Side-chain chemistry of a minibinder against Carboxylicivirga DNA primase

This site on DNA primase from Carboxylicivirga presents a mixed surface: a hydrophobic patch lies beside an exposed strand edge, with charged side chains around both. A binder has to cover the nonpolar area while accommodating the polar groups that border it.

Target sequence: MDVKRVIEQINDEVYEVVSNFVTLKKAGINYKACCPFHNEKTASFSVNPAKGIFKCFGCDKGGNAIEFIKEHENVEFKEAVEIGAKLLNLNFEWKKSTNWDEAKFKHEESLKIACSIIEKFFLEQVNHKDAQQYIKERNMAIPENGSFNIGYAPTDNALLSHARGKGLKTEILEEIGVLKSNDKGVYDFFRNRLIFPVSNSRGQTIAFAGRDLNENPKVKYLNTPESSIYIKGNELYALNVARFAIKNNDRAYIVEGYSDVLRMHDIDVVNTVAT

Starting binder sequence: SIEEKVKRVLPELKRFAKSIGVKNVRYRGNIIYIDYSKFEQIQKILIFLAHRFPKAKVDHKNGKLEARIL

Predicted structure:
């Protein structure tokens, strides 16, 4: 089996992988336990199968299934993949994969890490008064179950400044498309926009859409361009969150836009996706 | 009309379905019928449909998918 495919399958099964090491108890759409990474009496460790992640709210550790194995077994990436493959009865060979390009893989992982950092920045901005006023005026339903995140892109090159403060290479952010350049320098692509992170089916953030807050905008939505990690025709908004429910409820709904998806999920119709 | 759009998209859908290992695509009015074998095929069909139809209800069970285009 192709190594890239094995890695994807391990990360698709975060619940199964973690349950081999930790006794998990269902809590809504998540599973909970006492954290295996630090000492505690209350359950602050959470697994979200729909997003393909774990997170401990006590010690702040989090990631995908391979990262869990790395941390739990104190091993490096290749050993973690071998452990995960064994747990899931997957066969592969490192040196015989026809689709394996280590440099490309590492580059794509760098882009996804940068997307995660960018998403966190935008989410931290959503309490800005202009974003909150827009959400209220439009009666936007943001699901309380934590399945969706909405952010805000301020004016004044705030993302650029944040990225420089974090030591992120601006070339990476330009490749993602959240920064642009011209003769005068580098600047933020999204300005005064509500941000919808776009995830692949594995729940990794790979792109962003931004809704103008103005009443009559010239351009209602901006989307980051295609990249090595984002092919627009291969992705659906909310598929990573909805796929468990689509499988279990024998049904999917396709709706027109991002806000429609949020509204449907808010009333527990979680098998809903959009472009 | 929705039925005319379904008819226009169907040749492209049949080619796409073949490329993912699905051979049986049929339609009646605004409903598309597809026989599938893997859940992964359902996800790929959903992506294809969503990029061509803004609203749909898709039921799937026992290897049979029914997409009602709205």
């Amino acid at each position: 089996m192709d190594v890239k495919r094995v890695i994807e399958q391990i990360n698709d099964e975060v619940y199964e992988v973690v349950s081999n090491f930790v006794t998990l108890k269902k809590a809504g759409i998540n599973y909970k336990a006492c954290c295996p990474f630090h000492n505690e009496k209350t359950a602050s460790f959470s697994v979200n199968p729909a997003k393909g992640i774990f997170k401990c709210f006590g010690c702040d550790k989090g990631g995908n299934a391979i990262e869990f194995i790395k941390e739990h077994e104190n091993v490096e990436f290749k050993e973690a993949v071998e452990i995960g493959a064994k747990l899931l009865n997957l066969n592969f060979e490192w040196k015989k994969s026809t689709n394996w390009d280590e440099a490309k893989f590492k580059h794509e992982e760098s882009l996804k890490i940068a997307c995660s950092i960018i998403e966190k920045f935008f989410l931290e901005q959503v309490n800005h008064k202009d974003a909150q006023q827009y959400i209220k005026e439009r009666n936007m339903a943001i699901p309380e179950n934590g399945s969706f995140n909405i952010g805000y892109a301020p004016t004044d090159n705030a993302l650029l400044s944040h990225a420089r403060g974090k030591g992120l290479k601006t070339e990476i952010l330009e490749e993602i498309g959240v920064l642009k350049s011209n003769d005068k320098g580098v600047y933020d692509f999204f300005r005064n926009r509500l941000i919808f992170p776009v995830s692949n089916s594995r729940g990794q953030t790979i792109a962003f859409a931004g809704r103008d807050l103005n009443e009559n905008p010239k351009v209602k939505y901006l989307n980051t361009p295609e990249s090595s990690i984002y092919i627009k025709g291969n992705e659906l908004y909310a598929l990573n969150v909805a796929r468990f429910a689509i499988k279990n409820n024998d049904r999917a709904y396709i709706v027109e836009g991002y806000s429609d998806v949020l509204r449907m999920h808010d009333i527990d119709v979680v098998n809903t996706v959009a472009t | 009309s929705i039925e005319e759009k379904v008819k226009r998209v169907l040749p492209e859908l049949k080619r796409f379905a073949k490329s993912i290992g699905v051979k049986n695509v049929r339609y009646r009015g605004n409903i598309i019928y597809i026989d599938y074998s893997k859940f992964e095929q359902i996800q790929k069909i959903l992506i294809f449909l969503a990029h061509r139809f803004p609203k749909a209800k898709v039921d799937h069970k026992n290897g049979k998918l029914e997409a009602r285009i709205l």

All structures, and the direction of every binding change, are computational predictions that no measurement has confirmed. The 70-residue binder lays its second helix across target L236, L239, I246 and I254, and pairs its third strand with the target strand running from R251 to I254. Each mutant is compared with the baseline, the best design up to that point.

Mutant 1 changes H to Q at binder position 51, and predicted affinity decreases sharply. In the baseline, this helix residue hydrogen-bonds to the backbone of target K232 and E235 and rests against K232, G233 and T275. The mutant cannot be placed reliably on the target. Glutamine can also form hydrogen bonds, so the ring's shape may be what is missed.

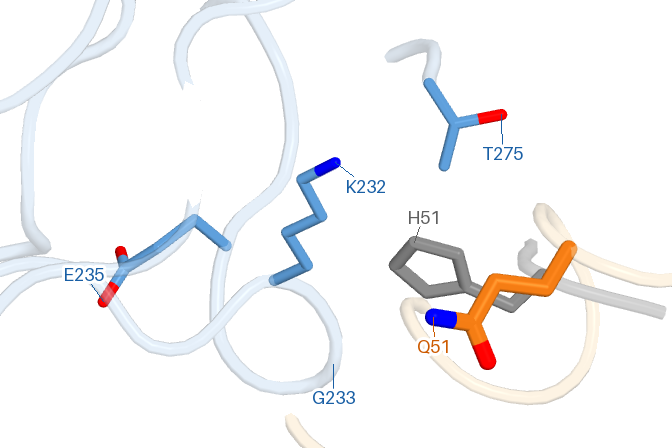
H to Q at position 51 near target K232, G233, E235 and T275, with the old side chain gray, the new one orange and target residues blue. Each close-up shows one of several predicted models, with close polar atoms joined by dashes; the description keeps to bonds found in a majority of the models.

Mutant 2, A to Q at position 50, underperforms badly in silico. The alanine sits on the helix against target L236 and I254. No dependable complex emerges with glutamine, which is probably too long for this snug hydrophobic spot.

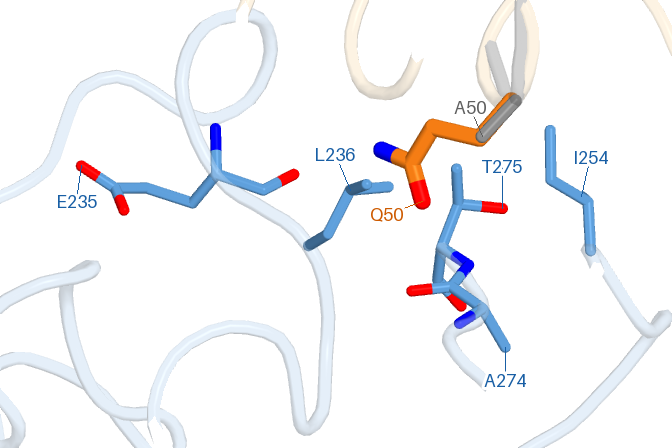
A to Q at position 50, overlaid on the baseline pose, with target E235, L236, I254, A274 and T275.

Mutant 3 changes I to K at position 47, and the modelled interaction gets much weaker. From the helix, the isoleucine contacts target N234, L236 and L239. The mutant's binding mode is uncertain, but burying a charge beside two leucines is likely to be costly.

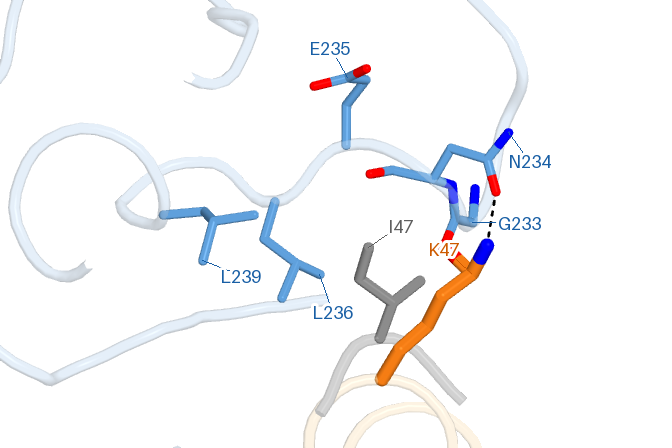
I to K at position 47, with target N234, L236 and L239 among the surrounding residues.

Mutant 4, I to S at position 47, brings a large decrease in predicted affinity. Its placement is also unresolved. Serine is uncharged, but it is small and polar, and presumably cannot replace the isoleucine's packing against target L236 and L239.

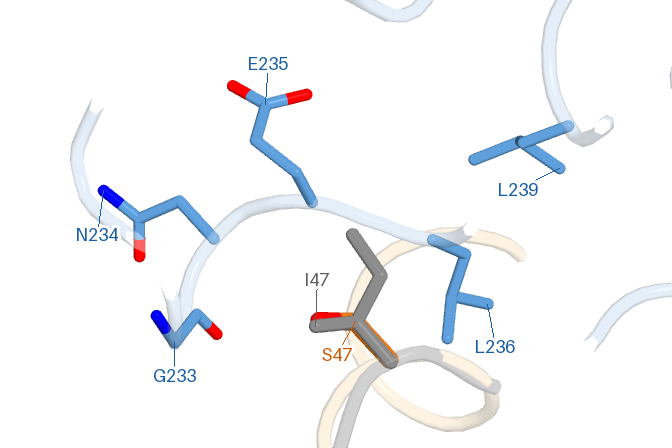
I to S at position 47, superimposed on the baseline pose near target N234, L236 and L239.

Mutant 5 changes D to N at position 59 and underperforms in silico. The aspartate, on the binder's third strand, forms a salt bridge with target R251. The mutant's contacts cannot be assigned, but asparagine keeps roughly the same shape, which points to the lost charge as the cause.

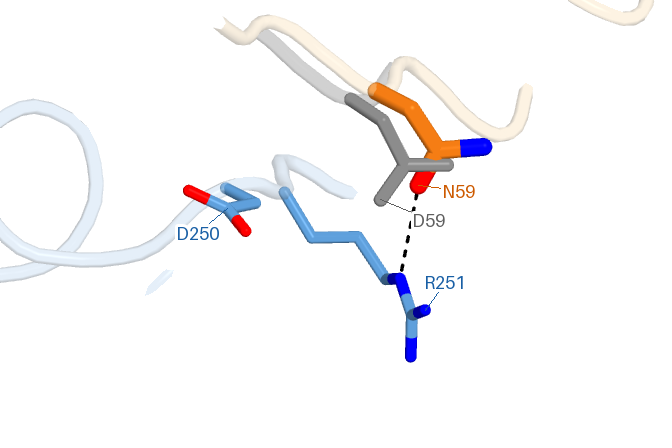
D to N at position 59 beside target D250 and R251.

Mutant 6 changes A to I at position 50, and the modelled interaction gets far weaker. Isoleucine matches target L236 and I254 chemically, yet no convincing bound arrangement results. With both a polar and a nonpolar replacement losing to alanine, lack of room is the likely explanation.

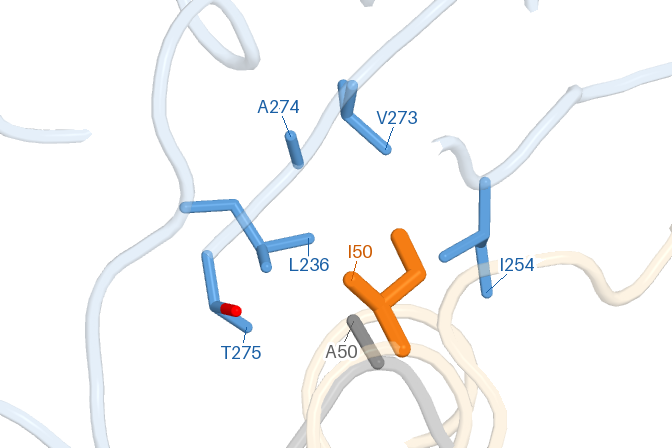
A to I at position 50, overlaid on the baseline pose, with target L236, I254, V273, A274 and T275.

Mutant 7 combines F to S at position 39 with D to L at position 59. Predicted affinity decreases steeply. In the baseline, helix residue F39 lies against target I246 and K247, while D59 pairs with target R251. The mutant, whose position on the target is uncertain, gives up both the aromatic ring and the charge, and their costs cannot be separated.

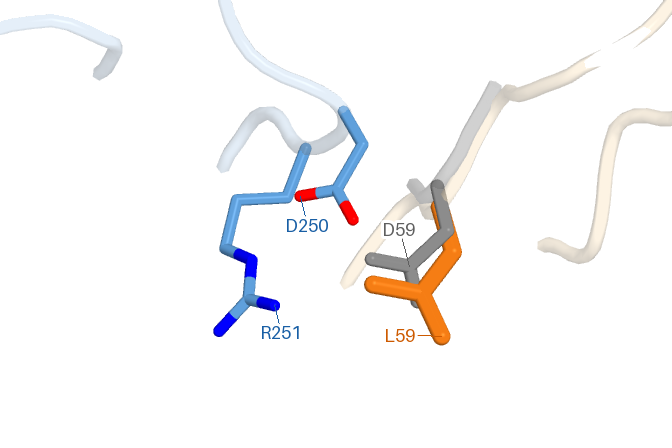
D to L at position 59 next to target D250 and R251.

Mutant 8, with E to F at position 40 and I to K at position 47, underperforms by a wide margin in silico. Helix residue E40 has no consistent target contact, and the mutant yields no trustworthy complex. The lysine alone causes a large loss in mutant 3, so it could account for this one, and the phenylalanine offers no rescue.

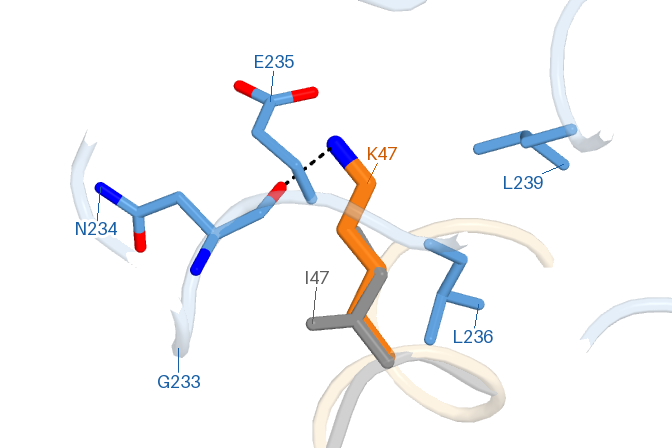
I to K at position 47 in the double mutant, near target N234, L236 and L239.

Mutant 9 pairs V to Y at position 58 with H to R at position 60, and the modelled interaction gets much weaker. These strand residues make backbone hydrogen bonds with target A252 and D250, respectively. Binder H60 also hydrogen-bonds to the backbone of target I246 and nestles among I246, K247 and D250. Larger side chains may disturb the strand pairing, though the mutant's geometry is too uncertain to tell.

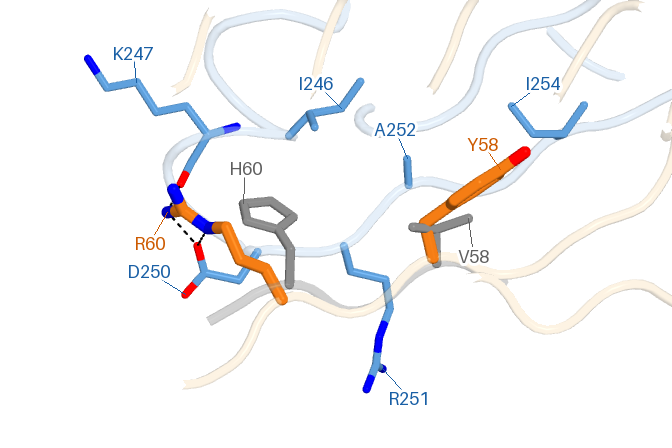
V to Y at position 58 and H to R at position 60, with target I246, K247, D250, R251, A252 and I254.

Mutant 10 carries F to Y at position 39 and H to G at position 60, and predicted affinity decreases. Both original rings touch target I246 and K247. Glycine removes one ring and may loosen the strand, while tyrosine adds a hydroxyl to the other. The new contacts are unresolved, and either mutation could be responsible. The starting design remains the baseline.

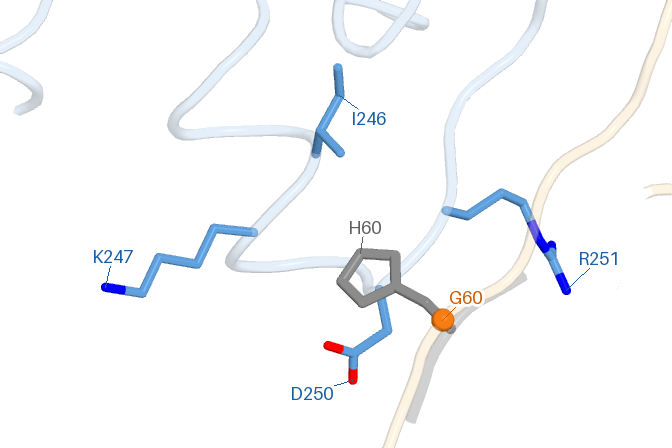
H to G at position 60 among target I246, K247, D250 and R251.

Mutant 11 changes K to I at position 57, and predicted affinity increases greatly. The lysine lies against target R251 and Y253, which puts its positive charge close to the arginine's. Isoleucine keeps both contacts without the charge. Relief of that repulsion probably explains the gain, perhaps helped by the preference of β-branched residues for strands. This mutant becomes the baseline.

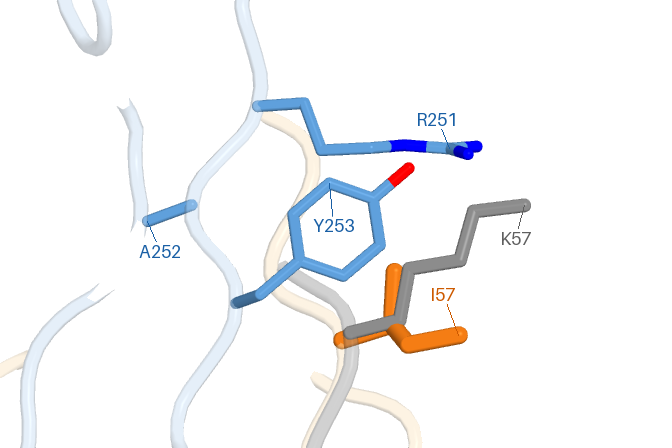
K to I at position 57 opposite target R251, A252 and Y253.

Mutant 12 adds Q to E at position 43 and P to G at position 54, and it outperforms the baseline in silico. On the helix, Q43 only grazes target L239 and R243, whereas E43 lies against R243 and forms a salt bridge with it. In the loop, glycine gives up the proline's packing and backbone hydrogen bond with target E256, and just brushes I254, V255 and E256. The charge pair or a more relaxed loop could supply the gain, but neither mutation is tested alone. Both carry forward into the new baseline.

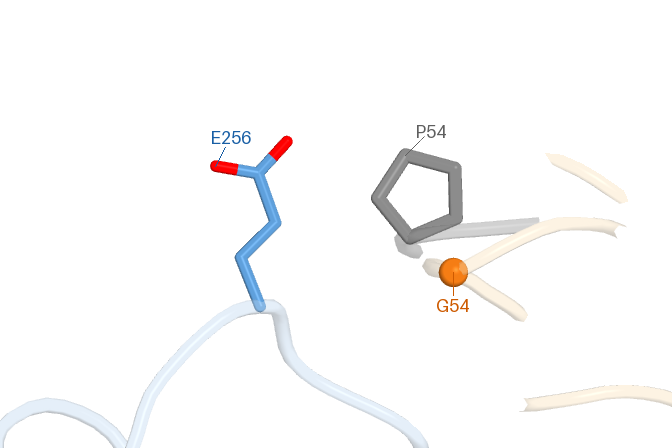
P to G at position 54 beside target E256.

Mutant 13 combines L to Y at position 46 with K to R at position 55, and the modelled interaction gets weaker. Helix position 46 still touches target I246 and A252, and loop position 55 still touches target E256. Elsewhere, however, binder F39 loses contact with target I246, binder I47 loses target L239, and binder H60 loses its hydrogen bond to target I246. The bulkier tyrosine may be nudging the helix out of place, although a role for the arginine cannot be excluded.

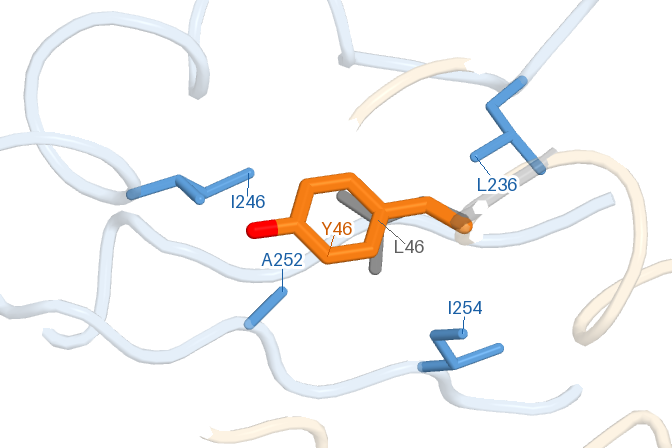
L to Y at position 46 among target L236, I246, A252 and I254.

Mutant 14, with I to T at position 47 and V to M at position 58, leaves predicted affinity about the same. Threonine retains target N234 and L236 but loses L239. Methionine keeps the backbone hydrogen bond to target A252 and adds packing there, while binder L46 shifts from target I246 to L236, I254 and V273. These gains may offset the losses. Threonine's branched shape may also mimic isoleucine better than serine does, though mutant 4 has a different background. Neither mutation is kept.

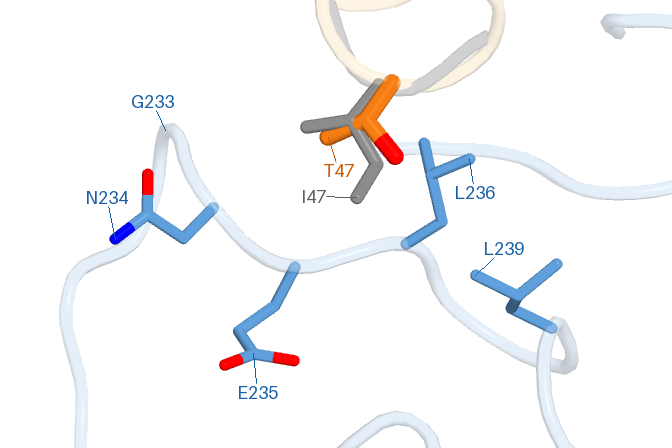
I to T at position 47, with target G233, N234, E235, L236 and L239.

Mutant 15 changes E to L at position 43 and performs on a par with the baseline in silico. The salt bridge to target R243 disappears, and leucine makes only glancing contact with L239 and R243. The contacts do not explain the lack of a penalty. The result suggests that the salt bridge is dispensable, and cautions against crediting it with the gain in mutant 12. The baseline keeps E43.

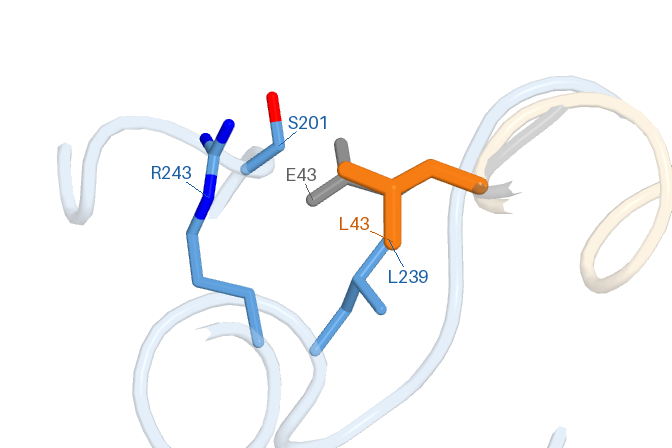
E to L at position 43 near target S201, L239 and R243.

Mutant 16 changes G to I at position 54, and predicted affinity decreases sharply. Isoleucine contacts target E256 more fully than glycine does, but neighbouring binder K55 loses its own contact with E256. That exchange hardly explains so large a drop. The loop may need a shape that is open to proline or glycine but awkward for a bulky, β-branched residue. The mutation is dropped.

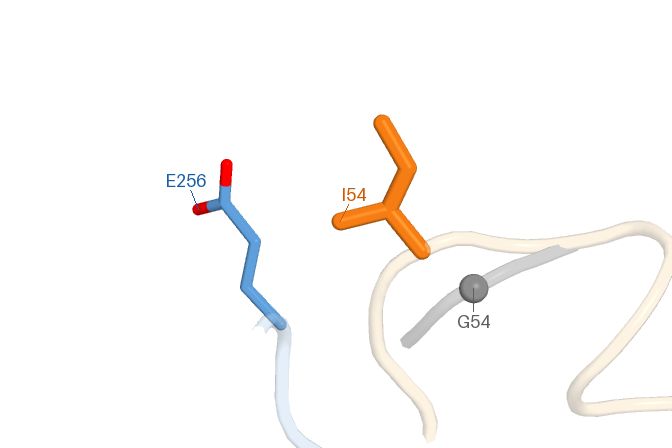
G to I at position 54 beside target E256.

The best design overall is mutant 12, which differs from the start by Q to E at position 43, P to G at position 54 and K to I at position 57. It far outperforms the starting design in silico, and its interface is predicted with confidence.

Final binder sequence: SIEEKVKRVLPELKRFAKSIGVKNVRYRGNIIYIDYSKFEQIEKILIFLAHRFGKAIVDHKNGKLEARIL

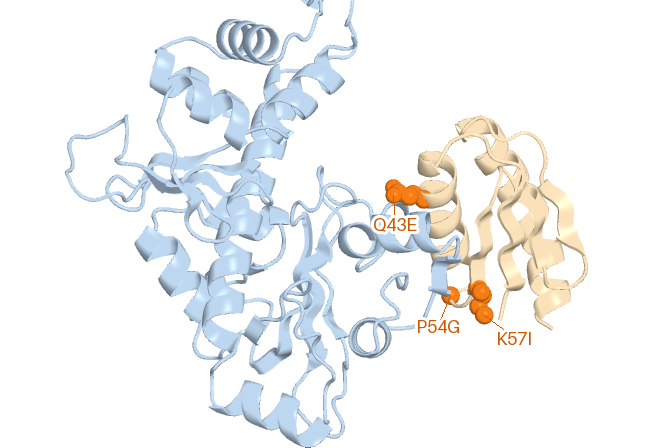
The whole final complex, with the target pale blue, the binder pale orange and the side chains that differ from the start as orange spheres.

The predictions favor a binder whose helix fits closely over the hydrophobic patch. That means an aromatic F39 against target I246 and K247, medium-sized aliphatic residues at 46 and 47, a small alanine at 50 facing target I254, and H51 reaching the backbone of target K232 and E235. Position 43 accepts glutamate or leucine, and threonine is tolerated at 47 alongside M58. Lysine or serine at 47, larger residues at 50 and glutamine at 51 are disfavored, as is tyrosine at 46 together with arginine at 55.

Along the strand, the predictions favor keeping the backbone pairing of binder positions 56, 58 and 60 with target I254, A252 and D250. Histidine is the safer choice at 60, although its replacements appear only in double mutants, and the preceding loop does better without isoleucine at 54. The clearest charge preference surrounds target R251, which is best met by an acidic side chain at 59 and an uncharged, hydrophobic one at 57, where a positive charge should be avoided.